Mutating an antibody Fv against a Rhizobium DUF1476 domain-containing protein

Target, the DUF1476 domain-containing protein: MADLGDRKKAMEDQYFQDAERSIKLKSRMDRLLAQWIAGLIGRDDVAGYGAEITDARFKGGGDAGVLSKAISDLQAAGQNVSEQDVSAKMSEFLVEAAGQP

Starting Fv, with VH and VL each numbered sequentially: VH: EVQLLESGGGVVQPGGSLRLSCAASGFTLGIYAMNWVRQAPGRGLEWVSAIIRALDLTYYADSVKGRFTISRDNSKNTLYLQMNSLRAEDTAVYYCAKVDLRRDDGRLYRSEVYWGQGTLVTVSS VL: DIVMTQSPLSLPVTPGEPASISCRSSQSLLRSDGRNLLDWYLQKPGQSPQLLIYLASNRASGVPDRFSGSGSGTDFTLKISRVEAEDVGVYYCMQSLQTPHTFGQGTRLEIK

The two are predicted to dock like this:
């Protein structure tokens, strides 16, 4: 039987583990971001808006795609929120998401 | 339908550099990975590098770490492989491949895979 | 690195007869969720590789049902129930459990 260190290393080296962890974290962040934006733009369907944010991430845009959609939606609703403000909120929500169990 | 077209192959001297491109069309919604796989003349397949697009997670074979960089252009649907410090053993046809990823109960796995036609890289003096 | 070993490396077959290709991995490919992270590919002469089987046993879209995959852990098998002329080429198994992803050496299927 491999010693405990070898088994732990093998589990950490599995290809999809980092991606699975990243998706969980990013989903939490996206949900928080969607709640904040939905409130600012008057969107009652918060869950549906959250799905739109997630779509922007997974259409190949990643964090940049989410940021671009967030800015576009805020501007379309007449909100005076800068790219720096949105980025700061995304960073704040990422820290909050990382603290969740 | 997914279509992938590699370009940028050619002849280069050892120590030289080359940048491969893979233009992708026929988007599907969801999570996917892009891969580079190479095949030396008369030899089998060797995985080179991968990127999981929406997460920007990148991976490299040990034989190319520090010399090759996988990247993408956010404004174009194009994958790149920057190849530096090229060696004779890097001579191969380089394929790009799009790998659909599925998620079930929080676990990821590969499903459908689509390949380009390949582009030849020859490293010789 | 996970080593993938195929046998046989050369497989002459009479048309209409079955064929079987073995793939063995140096480590188990069975993940805790019950999935085996093993693919089978075919590369026909002069062509790019194409996916035949993913997760050890699932046929990719458009792959005829004469192709089947089985096995778990470290031992995997690709079967062709009735070989046709268009099945000629090199067959590869590949694991995606760990990086580097690794292929078997290939099995060349030929018509006798």
């Amino acid at each position: 039987m491999a010693d405990l260190g070898d088994r732990k290393k093998a589990m950490e080296d599995q290809y999809f583990q980092d991606a699975e962890r990243s998706i969980k974290l990013k989903s939490r962040m996206d949900r928080l971001l969607a709640q904040w934006i939905a409130g600012l733009i008057g969107r009652d369907d918060v869950a549906g808006y959250g799905a739109e944010i997630t779509d922007a991430r997974f259409k190949g845009g990643g964090d940049a795609g989410v940021l671009s959609k967030a800015i576009s939606d805020l501007q379309a609703a007449g909100q005076n929120v800068s790219e720096q403000d949105v980025s700061a909120k995304m960073s704040e929500f990422l820290v909050e998401a990382a603290g969740q169990p | 339908e997914v279509q992938l077209l590699e370009s940028g192959g050619g002849v280069v001297q050892p120590g030289g550099s080359l940048r491969l491109s893979c233009a992708a069309s026929g988007f599907t919604l969801g999570i996917y990975a892009m891969n580079w796989v190479r095949q030396a003349p008369g030899r089998g397949l060797e995985w080179v590098s991968a990127i999981i697009r929406a997460l920007d997670l990148t991976y490299y074979a040990d034989s190319v770490k520090g010399r090759f960089t996988i990247s993408r252009d956010n404004s174009k649907n194009t994958l790149y492989l920057q190849m530096n410090s090229l060696r004779a053993e890097d001579t191969a046809v380089y394929y790009c491949a799009k790998v659909d990823l599925r998620r079930d109960d929080g676990r990821l796995y590969r499903s459908e895979v689509y390949w380009g036609q390949g582009t030849l890289v020859t490293v010789s003096s | 690195d996970i080593v993938m070993t195929q046998s046989p490396l050369s497989l002459p077959v009479t048309p209409g007869e079955p064929a079987s290709i073995s793939c063995r991995s140096s480590q188990s490919l069975l993940r805790s969720d019950g999935r085996n992270l093993l693919d089978w590919y075919l590369q026909k002469p002069g062509q790019s590789p194409q996916l035949l089987i993913y997760l050890a046993s699932n046929r990719a879209s458009g792959v005829p049902d004469r192709f089947s995959g089985s096995g778990s852990g470290t031992d995997f098998t690709l079967k062709i129930s009735r070989v046709e002329a268009e099945d000629v080429g090199v067959y590869y198994c590949m694991q995606s459990l760990q990086t580097p992803h690794t292929f078997g050496q290939g099995t060349r299927l030929e018509i006798k």

The structures and binding effects described here, however plausible, are computed rather than measured.

1. Q: After VH L55Q/R107L, how well does this binder bind? A: Much less well than the starting baseline, by prediction. VH L55 rests against target A19, S22 and I23, while VH R107 forms a salt bridge with target E20. The variant cannot be placed reliably, perhaps because it gives up both a hydrophobic contact and a charge pair.

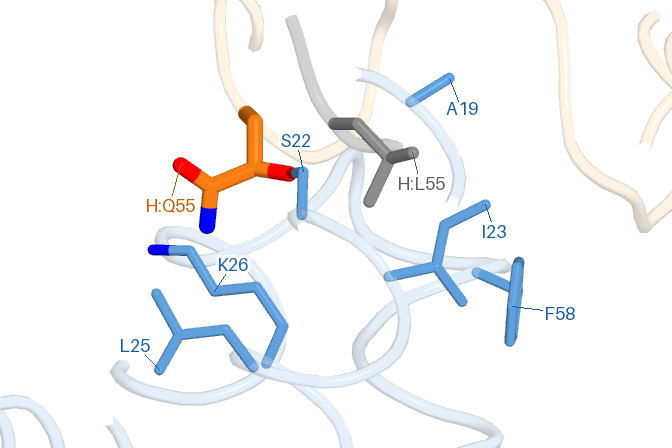
VH L55Q near target A19, S22 and I23, with the old side chain gray, the new one orange and target residues blue. Dashes in these pictures mark polar contacts in a single prediction; the description keeps to bonds found in a majority of the models.

2. Q: Would VH L108T with VL L97R tighten or loosen the grip on the target? A: Loosen it greatly, as modelled. VH L108 covers target F16, A19, E20 and I23, whereas VL L97 only grazes the target. No dependable pose emerges. Small, polar threonine may cover that helix face poorly, though either mutation could be responsible.

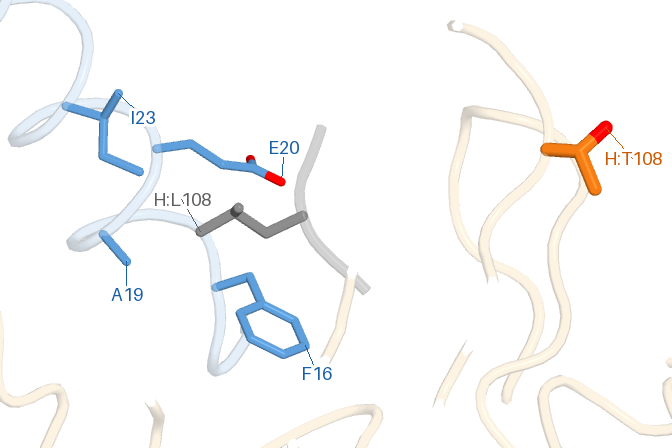
VH L108T overlaid on the baseline pose, beside target F16, A19, E20 and I23.

3. Q: How does VL R31E/S96G/Q98Y change affinity for the target? A: It is predicted to lower it. Target E20 loses its salt bridges to both VL R31 and VH R107. VL Y98 gains contact with target E12 and D13, and VL position 96 stays peripheral. Reversing a positive charge beside this acidic surface plausibly outweighs the added packing.

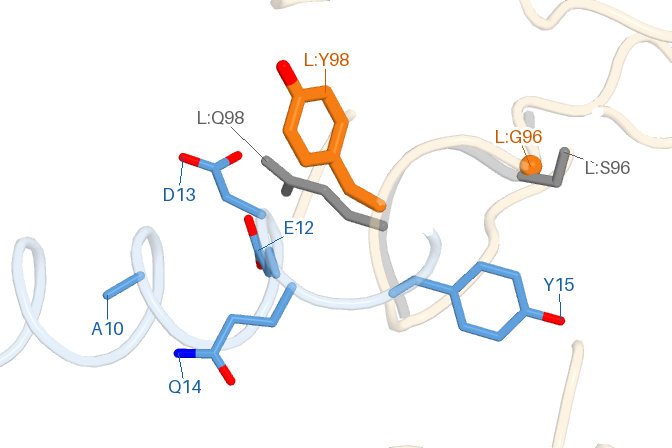
VL S96G/Q98Y near target E12, D13, Q14 and Y15.

4. Q: Is this binder improved by VH R107Y/L108V with VL H101F? A: It appears not; computed binding worsens sharply. VH Y107 lies against target K9 and E12 instead of pairing with E20. VH V108 keeps leucine's neighbours but loses its backbone hydrogen bond to E20, while VL F101 still meets target Y15. The binder shifts, gaining some contacts but surrendering others at target F58 and K59, which suggests that E20 helps anchor the pose.

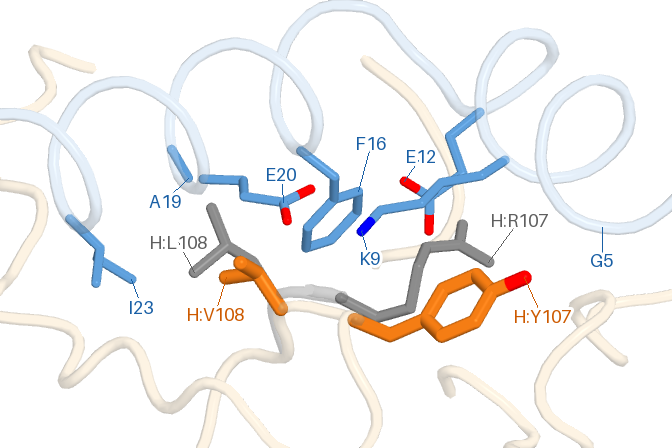
VH R107Y/L108V near target K9, E12, F16 and E20, with the old binder overlaid on the new pose.

5. Q: How's binding affected by VH Y59R/G106T? A: Very negatively, in the prediction. VH Y59 sits against target Y15, and VH G106 just brushes target E20. With the variant's placement uncertain, the cause is conjecture: arginine removes an aromatic partner, and threonine may restrict a loop that relies on glycine's flexibility.

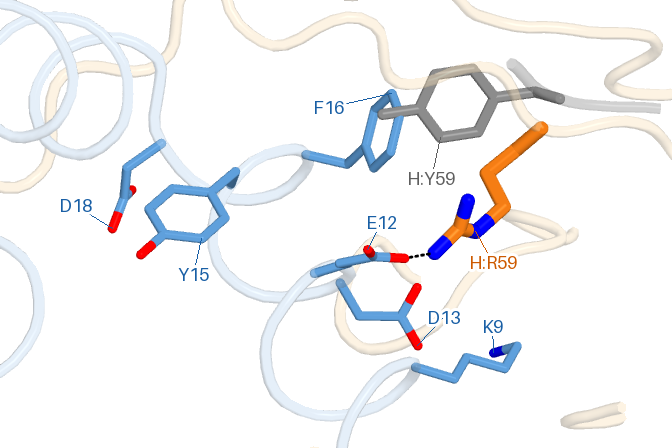
VH Y59R near target Y15, F16 and D18.

6. Q: After VH L55Q/G106K/L108W, how well does this binder bind? A: It is expected to bind far less well. Both leucines contact target A19 and I23, while the glycine hardly reaches the target. The variant has no trustworthy pose. Glutamine may be too polar for this patch and tryptophan too bulky, but neither is tested alone.

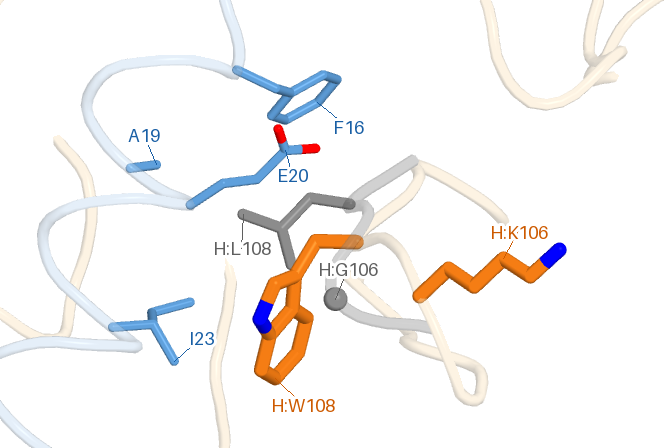
VH G106K/L108W overlaid on the baseline pose, beside target F16, A19, E20 and I23.

7. Q: Would VH I31Y/I52L/A54Q tighten or loosen the grip? A: Loosen it substantially, by prediction. In the baseline, VH I31 meets target F58, VH I52 meets target Y15, and VH A54 tucks against target R57 and F58. The new contacts cannot be established, though glutamine might crowd a space that suits alanine.

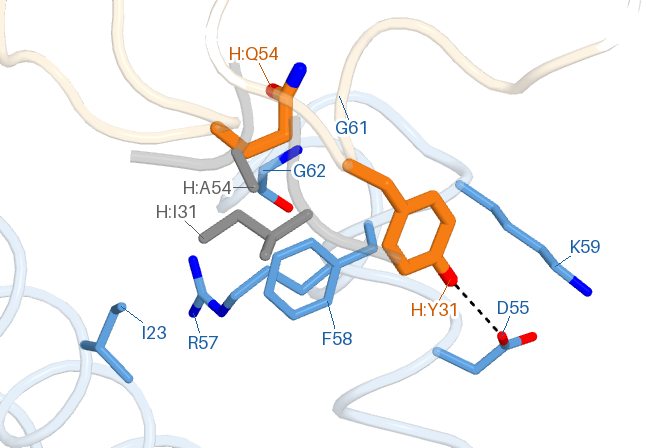
VH I31Y/A54Q near target I23, R57 and F58.

8. Q: How does VH G30W/I31F with VL L97V change affinity? A: It leaves predicted affinity about the same. VH W30 makes fuller contact with target F58 than glycine does, VH F31 keeps F58 and adds target I23, and VL V97 reaches target E12. Aromatic rings seem tolerated around F58, but the extra contacts bring no clear benefit. The starting design remains the baseline.

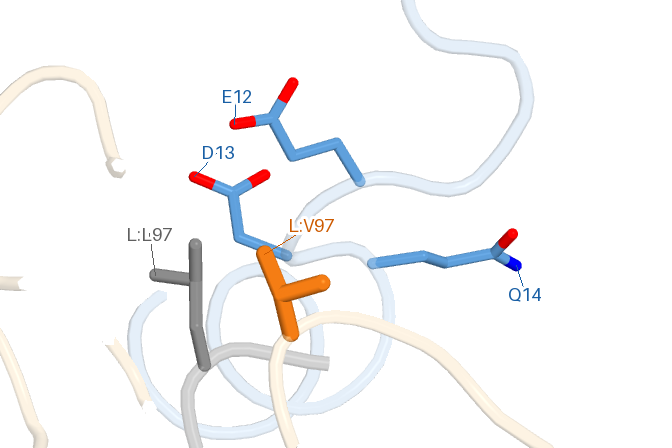
VL L97V near target E12, D13 and Q14.

9. Q: Is this binder improved by VH Y59Q/R110I with VL R31P? A: It appears not; modelled binding is far worse. The original residues engage target Y15, F16 and E20, respectively, and no reliable arrangement is found without them. Changing the partners of both aromatic rings while removing a salt bridge may be too disruptive.

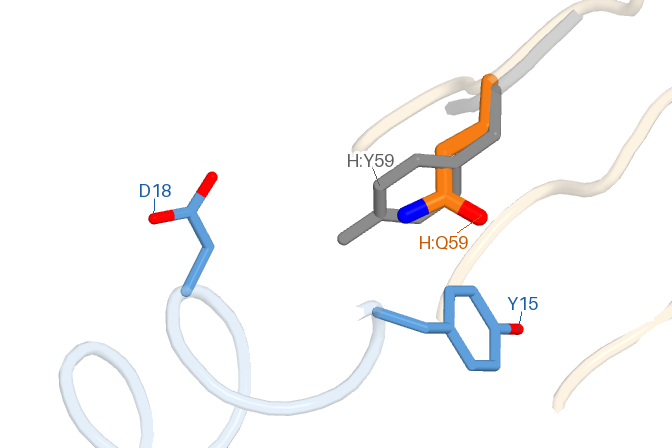
VH Y59Q overlaid on the baseline pose, beside target Y15 and D18.

10. Q: How's binding affected by VH I52T/L55Y/Y59G? A: Negatively, and by a wide predicted margin. VH I52 and Y59 both touch target Y15, so smaller replacements could leave that ring exposed. Tyrosine may also fit poorly where VH L55 meets target A19, S22 and I23. The variant's pose is too uncertain to check either idea.

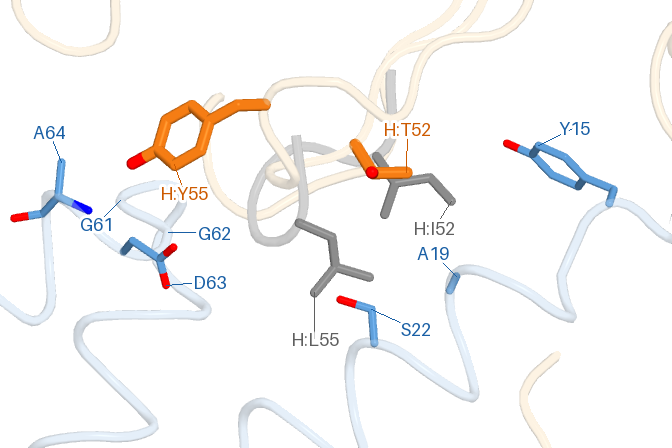
VH I52T/L55Y overlaid on the baseline pose, beside target Y15, A19 and S22.

11. Q: After VH L29Y/R53Q/L108Y, how well does this binder bind? A: Better, by prediction, and it becomes the baseline. Where leucine meets only target K59, VH Y29 also contacts target F58 and hydrogen-bonds to D55. VH Y108 keeps target F16, A19 and its backbone bond to E20, but releases I23. VH position 53 stays marginal. Elsewhere, the VH A54 backbone bonds to target R57, and VL R31 pairs with target D13. The reach and hydroxyl of VH Y29 plausibly help, although its contribution is not isolated.

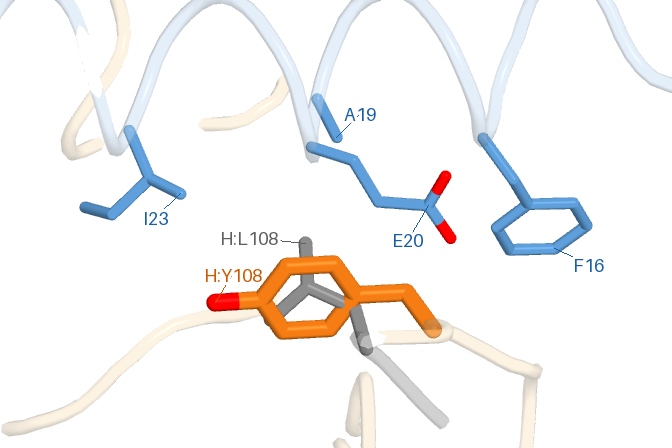
VH L108Y near target F16, A19, E20 and I23.

12. Q: Would VH R103L/S111G with VL L97F tighten or loosen the grip? A: Tighten it, as modelled, so all three carry forward. Neither VH position holds a steady target contact on either side of this step. VL F97 touches target E12 as leucine now does, and VL S96 gains contact with target F16. These contacts explain little; the benefit may come indirectly from loop shape.

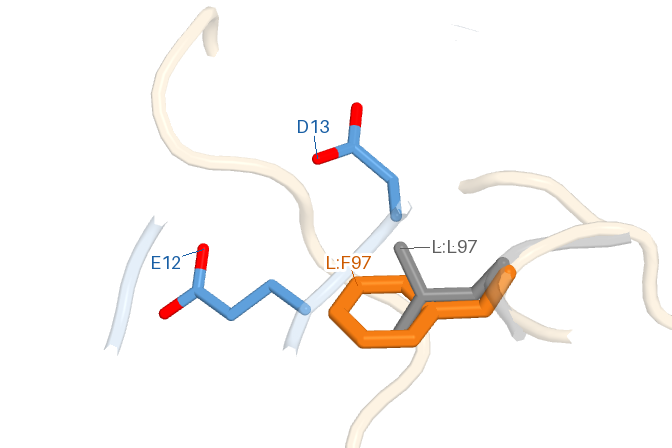
VL L97F near target E12 and D13.

13. Q: How does VH T28Q/D56R/Y108W change affinity? A: It lowers computed affinity steeply, leaving no credible pose. VH T28 is peripheral, but VH D56 forms salt bridges with target K26 and R57, which would probably repel arginine despite the nearby target D63. Tryptophan may also overfill the site of VH Y108 against target F16, A19 and E20.

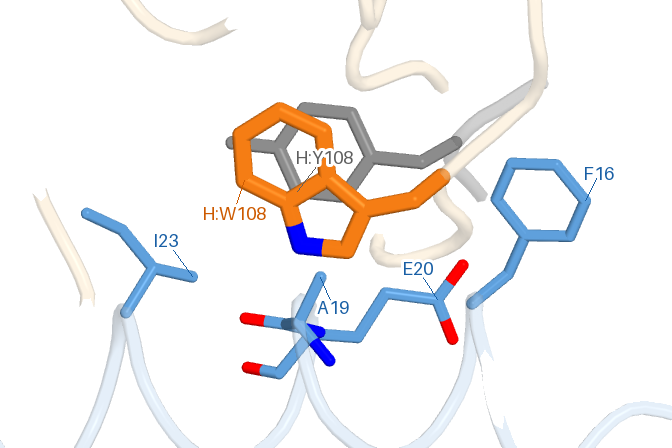
VH Y108W overlaid on the baseline pose, beside target F16, A19, E20 and I23.

14. Q: Is this binder improved by VH D56Q with VL R31W? A: It appears not; predicted binding is much weaker. VH D56 pairs with target K26 and R57, and VL R31 with target D13. The variant cannot be positioned with confidence, but neutral replacements can make none of these salt bridges, a likely reason for the decline.

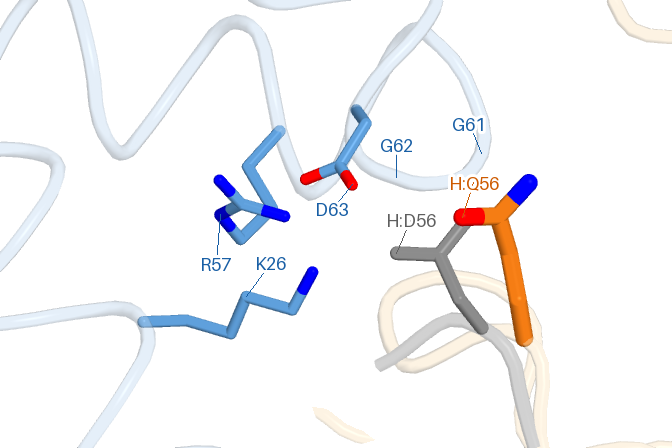
VH D56Q near target K26, R57 and D63.

15. Q: How's binding affected by VH G30L/Y109R with VL R31K? A: Very negatively, as computed. VH L30 loses glycine's backbone hydrogen bond to target F58, and VH position 109 loses a faint contact with target F16. VL K31 preserves the bridge to target D13, but VH R107 loses its own, along with its packing against target E20. New interactions, including a bridge from VL R35 to E20, apparently fail to compensate. Step 8 shows that VH G30 can be replaced in another context.

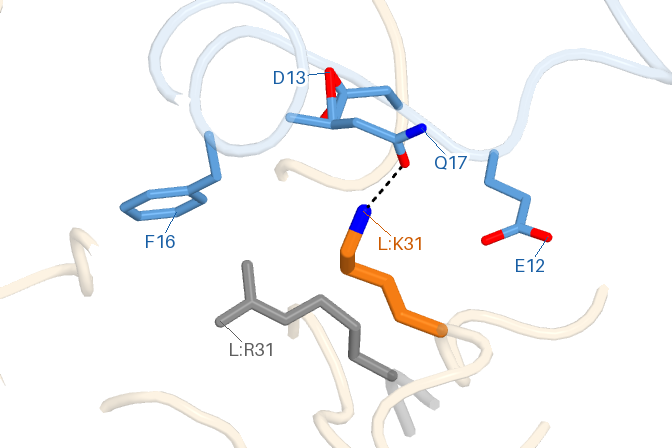
VL R31K near target E12, D13, F16 and Q17.

16. Q: After VH T58I with VL L37I, how well does this binder bind? A: Better, by prediction, and both mutations are kept. VH position 58 has no steady target contact either way, and VL I37 meets target F16 as leucine does. Elsewhere, VH Q53 and VL F97 gain hydrogen bonds to the target backbone at G61 and Q14, respectively, and VH L57 reaches target S22. Some packing at target A19 and F16 is lost. The mutated residues' own contacts do not explain the gain, which may reflect subtle loop adjustments.

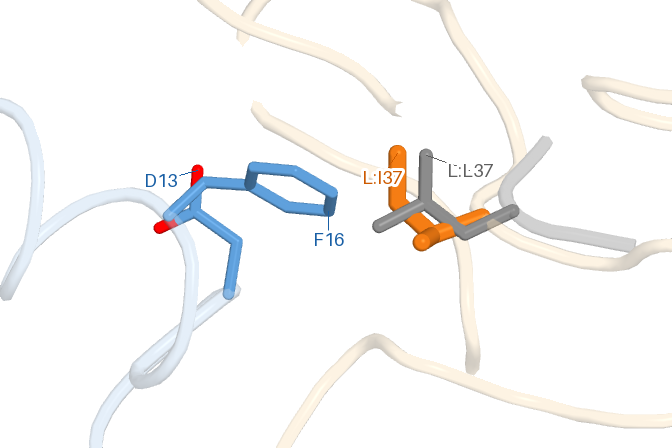
VL L37I near target D13 and F16.

The best design combines VH L29Y/R53Q/T58I/R103L/L108Y/S111G with VL L37I/L97F and is predicted to bind far better than the start.

Final sequence: VH: EVQLLESGGGVVQPGGSLRLSCAASGFTYGIYAMNWVRQAPGRGLEWVSAIIQALDLIYYADSVKGRFTISRDNSKNTLYLQMNSLRAEDTAVYYCAKVDLRLDDGRYYRGEVYWGQGTLVTVSS VL: DIVMTQSPLSLPVTPGEPASISCRSSQSLLRSDGRNILDWYLQKPGQSPQLLIYLASNRASGVPDRFSGSGSGTDFTLKISRVEAEDVGVYYCMQSFQTPHTFGQGTRLEIK

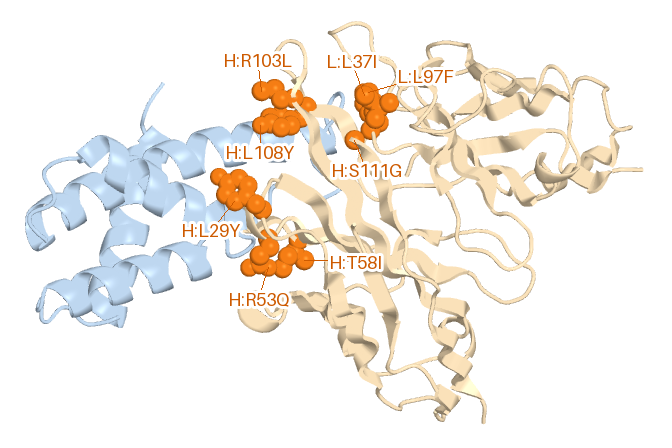
The final complex, with the target pale blue, the binder pale orange and side chains that differ from the start as orange spheres.

The predictions favor hydrophobic cover framed by matching charges. Target Y15 takes aliphatic or ring-bearing partners at VH I52, VH Y59 and VL H101, while target F16 rests against VL I37 and VH R110. The target helix from A19 to I23 suits leucine at VH 55 and leucine or tyrosine at VH 108. Around target F58, the favored arrangement has a hydrogen-bonding aromatic at VH 29, a hydrophobic residue at VH 31 and a small one at VH 54. Arginines at VH 107 and VL 31 complement the acidic target D13 and E20, and aspartate at VH 56 complements target K26 and R57.

The predictions disfavor neutralizing or reversing those charges, stripping the cover from target Y15, placing glutamine at VH 55, or placing threonine, valine or tryptophan at VH 108. Because every step combines mutations, each single-position preference remains an inference.